# A minibinder for a UBP-type domain

The target was a UBP-type domain-containing protein from the Terrabacteria group, and the sequence used may be one domain of it. Its binding site combined several loops, an aromatic patch on its strands and the N-terminus.

Target sequence: MTVRTDPHLALVRPVTPRAPGCEECLATRSPWVHLRLCLTCGHVGCCDSSPNRHARRHAAADGHPIVASLEPGEDWRWCFVHEAFV

Starting minibinder, 91 residues: KYKVKLEPNRQHYSNTYFAVFEIIEIENGKEYPHPKSVAKEVKSEKALKKFEKIAGKKEKELNNIIKNIEDIKEVKKIVEKKAEEIVKEIQ

Modelled complex:
Amino acid sequence: MTVRTDPHLALVRPVTPRAPGCEECLATRSPWVHLRLCLTCGHVGCCDSSPNRHARRHAAADGHPIVASLEPGEDWRWCFVHEAFV
Amino acid sequence: KYKVKLEPNRQHYSNTYFAVFEIIEIENGKEYPHPKSVAKEVKSEKALKKFEKIAGKKEKELNNIIKNIEDIKEVKKIVEKKAEEIVKEIQ
Repeated sequence: MTVRTDPHLALVRPVTPRAPGCEECLATRSPWVHLRLCLTCGHVGCCDSSPNRHARRHAAADGHPIVASLEPGEDWRWCFVHEAFV
Repeated sequence: KYKVKLEPNRQHYSNTYFAVFEIIEIENGKEYPHPKSVAKEVKSEKALKKFEKIAGKKEKELNNIIKNIEDIKEVKKIVEKKAEEIVKEIQ
């Protein structure tokens, strides 16, 4: 795994997950595959493998490109802008 | 270097089933799940059970195809195409 420095890391804050699943998917009863935690505001969104890709949509809409995985055993951060582990 | 792992995913909240094609980066003997992994919805538990039965064989075939590919975008393209074929086969 190639981990990069990324200026967007300046946007990372102490956060807690805002919801027990993808916020948008829960509201519409839509499915998700895996969950991502927005490290800027705590938004919980579905991954790019999911039908709706809410984590990516949130990152673009709110300018919060850094996510962590919420899946067990996964300890990585990802930047949607640079498409890289950070 | 990449490999793929085929896994079922059952979303009981929405009664939805996925065939997951987890792309895993291998570096220095360590395995890292990659965010560009692929998932395809399947129509039923029956279809997902068929996926589980063939997963080992299809996983081996896919891993042989991608073993020397270093570009994640190319790996994802190959995995996506195979995923479409497999999902059609099991439904």

On the target, one loop ran from Arg29 to His34 and another carried Ser49 and Pro51. Trp76, Trp78 and Phe85 formed the aromatic patch, while Met1 and Thr2 began the chain. All structures and changes in binding described here were computed, not measured. Each trial mutated the current lead, meaning the best binder so far, and was compared with it.

## The aromatic patch and the target loops

Trial 1 combined E22N and Y32R. Binder Glu22 lay near the like-charged target Glu74, and binder Tyr32 rested against target Met1. The variant was predicted to bind more tightly and became the current lead. Asn22 only grazed target His34, while Arg32 lay against target Trp76 and Phe85. Relief of charge repulsion may have helped, as may arginine's suitability for aromatic faces, but this trial did not separate the two.

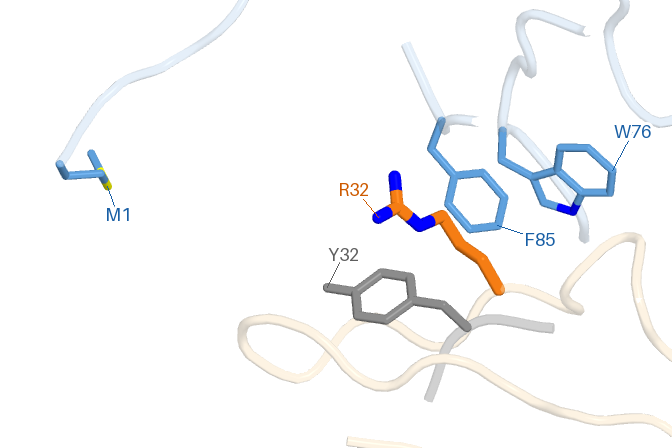
Y32R beside target Met1, Trp76 and Phe85, with the old side chain gray, the new one orange and target residues blue. Dashes in these pictures mark polar contacts in a single prediction; the description keeps to bonds found in a majority of the models.

Trial 2 introduced Q11I and K30Y. Binder Gln11 touched target Pro31 and Trp32 and hydrogen-bonded to the latter's backbone, and binder Lys30 formed a salt bridge with target Asp75. Predicted binding was far weaker. Ile11 still touched Trp32, and Tyr30 scarcely reached target Met1. Both polar interactions had gone, and either loss could have contributed.

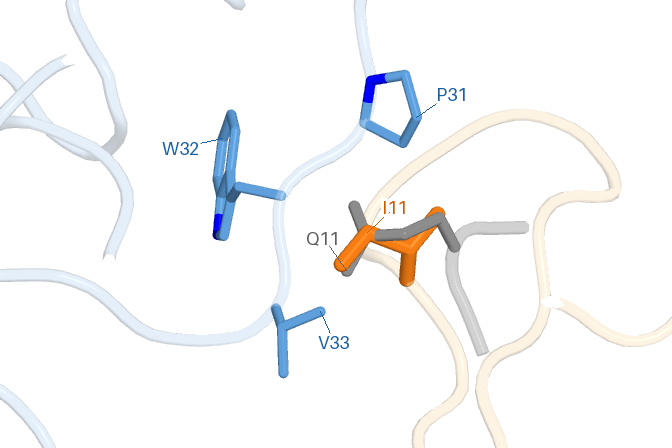
Q11I with target Pro31, Trp32 and Val33.

In trial 3, V20I replaced a valine that brushed target Val33 and His34, and S37A replaced a serine whose backbone bonded to target Ser49. The pair was predicted to bind more weakly. Ile20 made fuller contact with both neighbors and Ala37 kept the bond, but binder Ala39 left target Ser49 and binder His34 left target Trp78. Extra bulk or the missing hydroxyl may have shifted the surrounding packing.

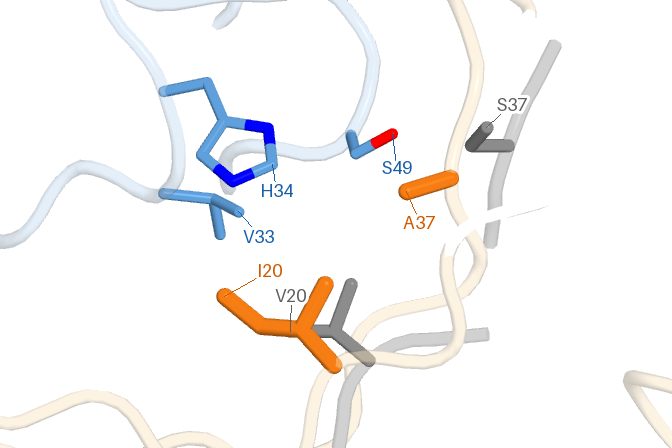
V20I and S37A with target Val33, His34 and Ser49.

Trial 4 tested V38A, at a valine in marginal contact with target Ser49. This design was predicted to bind more weakly. Alanine made the same faint contact, so the interface offered no explanation. Valine's greater preference for strands may have supported the binder's own fold.

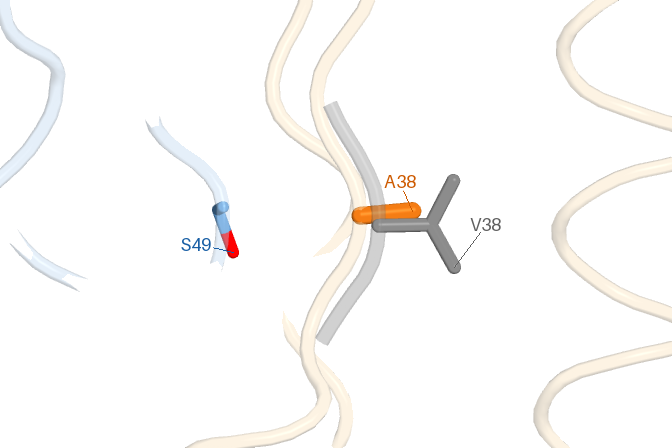
V38A beside target Ser49.

Trial 5 applied R32F to the arginine lying on target Trp76 and Phe85. Weaker binding was predicted. Phe32 settled against target Met1, as the original tyrosine had, and binder Glu25 lost contact with target Phe85. Of the three residues tried here, only the long, flexible arginine reached the aromatic patch, which probably explained its advantage.

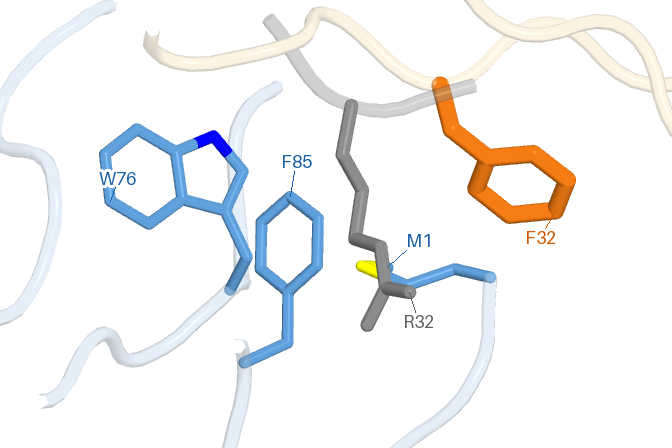
R32F with target Met1, Trp76 and Phe85.

## Around target Pro31

Trial 6 paired E7Q with S14Q. Binder Glu7 skimmed target His34, and binder Ser14 lightly touched target Arg29 and Pro31. Predicted binding was essentially unchanged, and neither mutation was kept. Gln7 had no lasting contact, while Gln14 bonded to the backbone of Arg29. That bond may have been worth little, or the two changes may have offset each other.

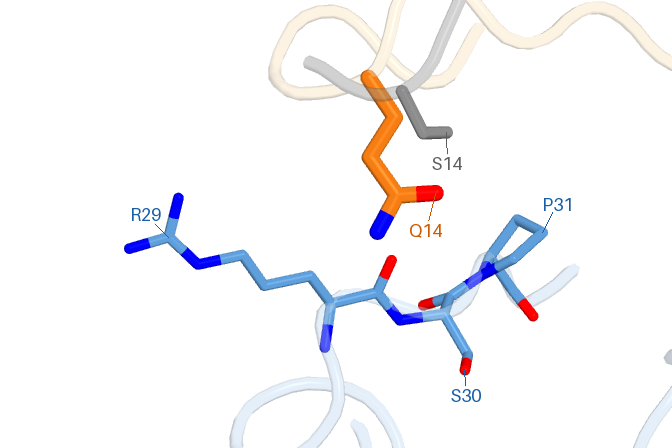
S14Q with target Arg29, Ser30 and Pro31.

Trial 7 made the mutation T16A in the binder's second strand, where threonine sat against target Pro31. The variant was predicted to bind far more tightly, so the current lead now carried E22N, Y32R and T16A. Alanine retained the proline contact. Farther away, binder Glu25 moved from target Phe85 to Met1, and binder Glu27 gained hydrogen bonds to the backbone and side chain of target Thr2. A small nonpolar group probably suited the proline ring and let the whole strand settle differently.

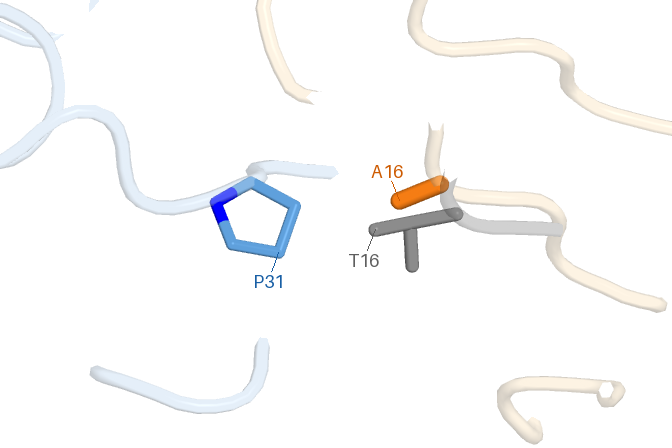
T16A beside target Pro31.

## The backbone of the Arg29–His34 target loop

Trial 8 combined N9H and K73D. Binder Asn9 bonded to the backbone of target Val33, whereas Lys73, in the binder's second helix, had no persistent target contact. The variant was predicted to bind more weakly. His9 bonded to the backbones of target Trp32 and Val33 and leaned on Val33, and Asp73 stayed uninvolved. However, binder Lys30 left target Met1 and binder Arg32 lost a bond to the target Thr2 backbone, which may have outweighed the local gain.

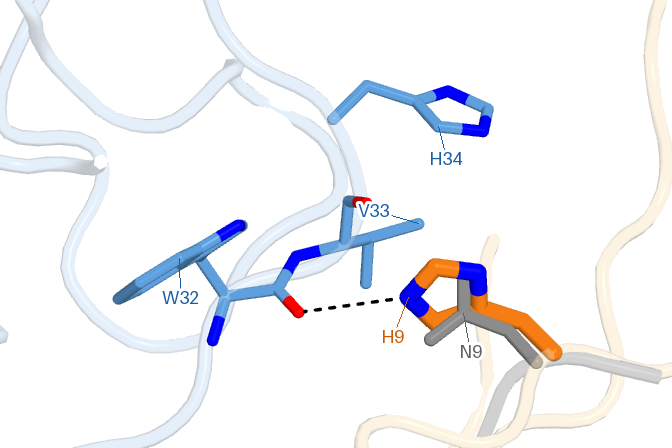
N9H with target Trp32, Val33 and His34.

Trial 9 tested N9H alone, again replacing the asparagine bonded to target Val33. Predicted binding weakened, so K73D was not needed for a decline. His9 made the same contacts as before and binder Tyr13 reached target Trp32, but binder Glu27 lost its packing and backbone bond with target Thr2, and binder Lys30 left target Met1. In this background, accommodating histidine seemed to loosen the hold on the target's N-terminus.

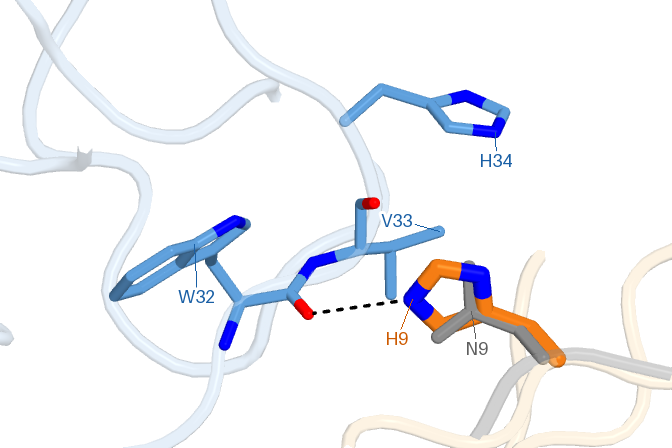
N9H beside target Trp32, Val33 and His34.

Trial 10 joined N9H with Q11N. The original asparagine and glutamine bonded to the backbones of target Val33 and Trp32, respectively. This pair was predicted to bind far more weakly. Both bonds survived, but His9 made none to Trp32, and Asn11 lay against target Pro31 instead of Trp32. Binder Tyr13 also lost its contacts with target Leu26 and Arg29. Changing two neighbors on one strand may have altered its fit along the loop.

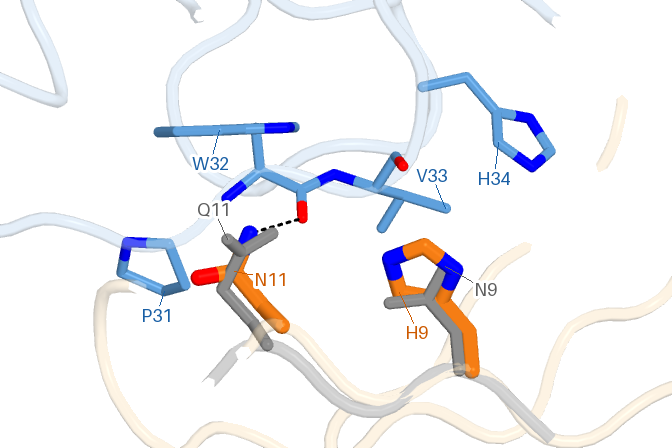
N9H and Q11N with target Pro31, Trp32, Val33 and His34.

In trial 11, S14V replaced a loop serine that now rested on target Pro31. The result was weaker predicted binding. Val14 touched both target Arg29 and Pro31, yet binder Glu25 and Glu27 came away from target Met1, and Glu27 lost its bond to the target Thr2 backbone. Here too, added local packing seemed to carry a distant cost.

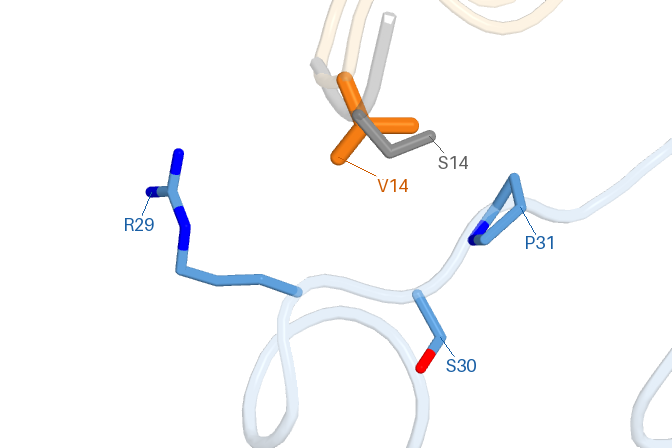
S14V with target Arg29, Ser30 and Pro31.

Trial 12 isolated Q11N, at the glutamine that lay against target Trp32 and bonded to its backbone. The variant was predicted to bind more weakly. Asn11 kept the bond but shifted its packing to target Pro31, and binder Tyr13 again lost contacts with target Leu26 and Arg29. Being one methylene shorter, asparagine probably preserved the bond only by displacing its surroundings.

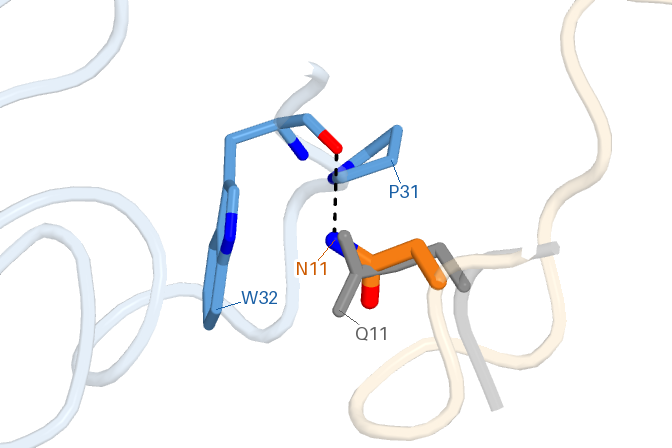
Q11N beside target Pro31 and Trp32.

## The target's N-terminus and loops

Trial 13 applied K30R to the binder lysine resting against target Met1. Far weaker binding was predicted. Arg30 formed a salt bridge with target Asp75 instead, while binder Glu25 and Arg32 lost Met1 and binder Glu27 lost its bond to the target Thr2 backbone. The charge pair apparently could not repay the disruption at the N-terminus.

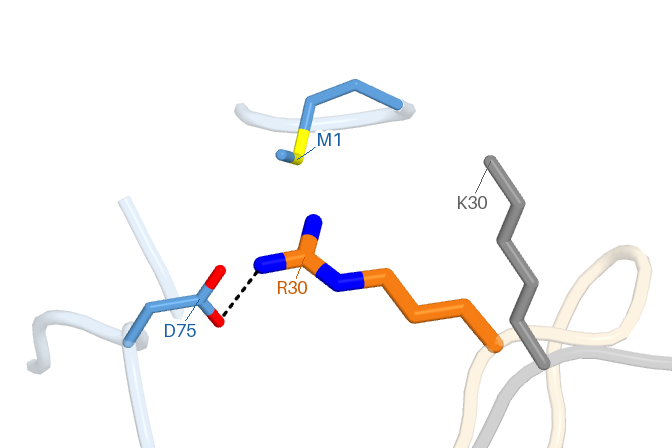
K30R with target Met1 and Asp75.

Trial 14 combined N9H and A39T. Binder Asn9 bonded to target Val33, and binder Ala39 nestled against target Val33 and Ser49. The design was predicted to bind far more weakly. His9 bonded to target Trp32 and Val33, while Thr39 gained a bond to the Ser49 backbone but left Val33. Binder Glu27 also lost its hydrogen bonds to target Thr2. Since the decline exceeded that of N9H alone, the branched, polar threonine probably fitted poorly.

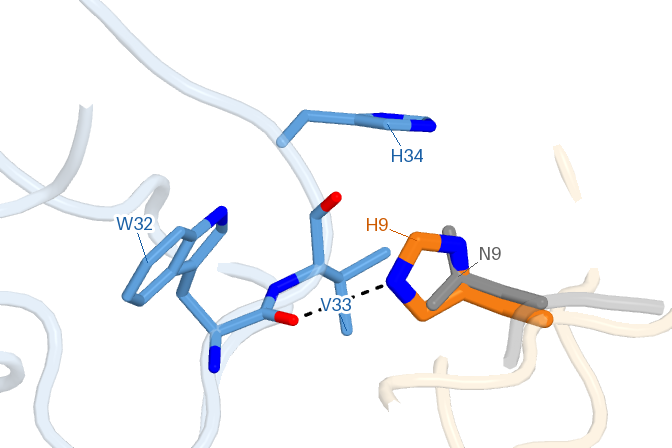
N9H with target Trp32, Val33 and His34.

Trial 15 paired Q11I with V38Y, changing the glutamine bonded to target Trp32 and the valine that grazed target Ser49. Predicted binding was far weaker. No reliable arrangement of the complex emerged, so new contacts could not be assigned. Isoleucine's inability to make a side-chain hydrogen bond and tyrosine's bulk were both possible causes.

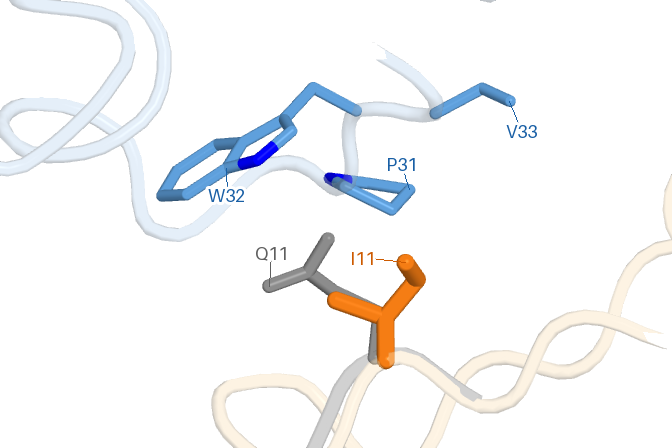
Q11I beside target Pro31, Trp32 and Val33.

Trial 16 tested E27D. Binder Glu27 lay against target Met1 and Thr2 and bonded to the threonine's backbone and side chain. The variant was predicted to bind far more weakly. Asp27 kept the hydrogen bonds but lost the packing, and binder Glu25 also left Met1. With charge unchanged, glutamate's extra length appeared to be what mattered.

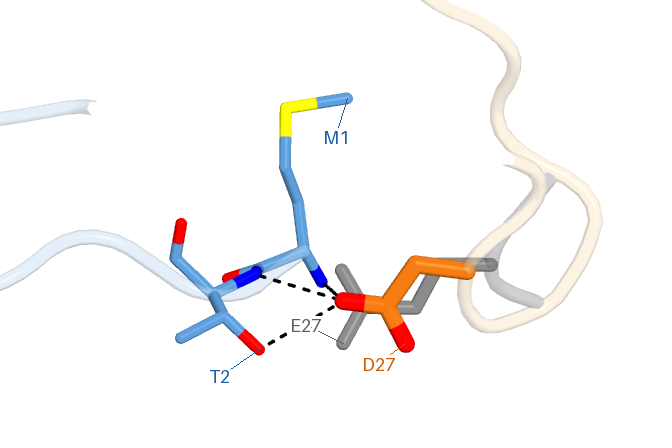
E27D with target Met1 and Thr2.

## The surface from target Arg29 to Pro51

Trial 17 brought together N9H and S14V, replacing the asparagine bonded to target Val33 and the serine on target Pro31. The pair was predicted to bind more tightly and joined the current lead, although each mutation alone had been unfavorable. His9 bonded to the backbones of target Trp32 and Val33, and Val14 touched target Arg29 and Pro31. Binder Tyr13 exchanged its bond to the target Leu26 backbone for one to Ser30 and lay against Trp32. The N-terminal contacts survived, suggesting that together the mutations fitted the loop without pulling the binder off Met1 and Thr2.

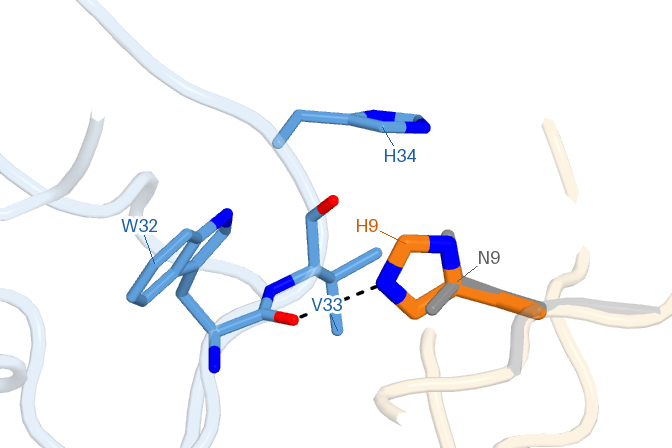
N9H beside target Trp32, Val33 and His34.

Trial 18 combined Q11N and F18E. Binder Gln11 contacted target Pro31 and Trp32, and binder Phe18 covered target Pro31, Val33 and Pro51. The variant was predicted to bind far more weakly, and its placement was too uncertain to describe contacts. Putting a carboxylate on that nonpolar surface was probably costly, though Q11N had been unfavorable alone and F18E was not tested separately.

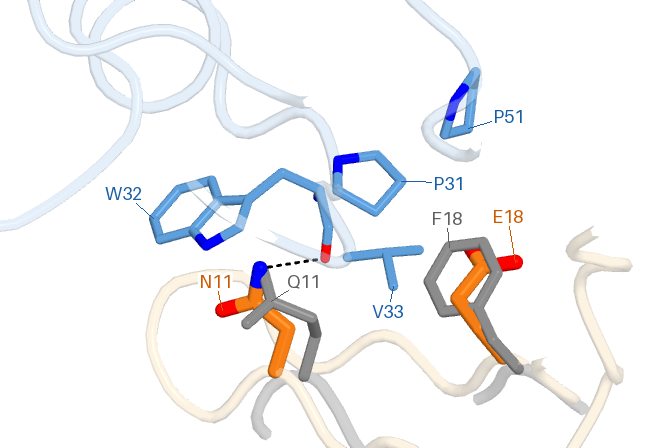
F18E and Q11N with target Pro31, Trp32, Val33 and Pro51.

## The interface as a whole

The best design came from trial 17 and carried N9H, S14V, T16A, E22N and Y32R. It was predicted to bind far more tightly than the start, with a confidently modelled interface.

Final sequence: KYKVKLEPHRQHYVNAYFAVFNIIEIENGKERPHPKSVAKEVKSEKALKKFEKIAGKKEKELNNIIKNIEDIKEVKKIVEKKAEEIVKEIQ

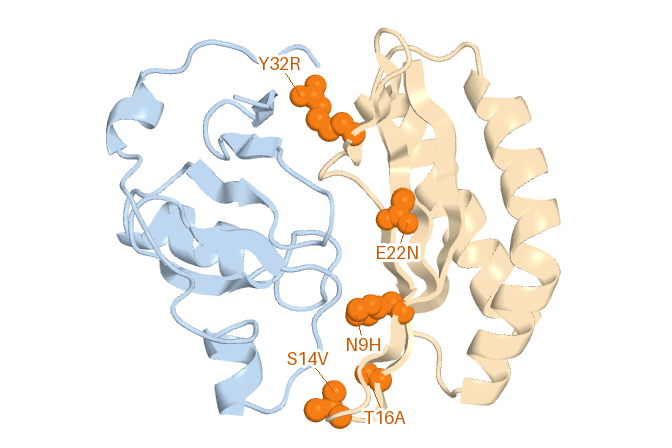
The final complex, with the target pale blue, the binder pale orange and side chains that differ from the start as orange spheres.

Along the target's Arg29–His34 loop, the predictions favored backbone hydrogen bonds combined with closely fitted nonpolar groups. On the binder, that meant glutamine at 11, a small alanine at 16, and histidine at 9 with valine at 14, but only as a pair. Binder Phe18 and Ala39 linked this loop to target Pro51 and Ser49, although evidence for keeping them came only from double mutations.

At the target's N-terminus, the predictions favored the reach of glutamate at binder position 27 and lysine at 30. Arginine at 32 spanned the N-terminus and the aromatic patch, and arrived with a neutral residue at 22. Binder His34 and Pro35 also covered the patch, and binder Lys36 paired with target Glu83, but these were never varied.

The predictions argued against shortening binder residues 11, 27 or 38, placing arginine at 30 or an aromatic ring at 32, and probably against added bulk at 39 or charge at 18. New local contacts generally failed to improve predicted binding when they cost the binder its hold on target Met1 and Thr2.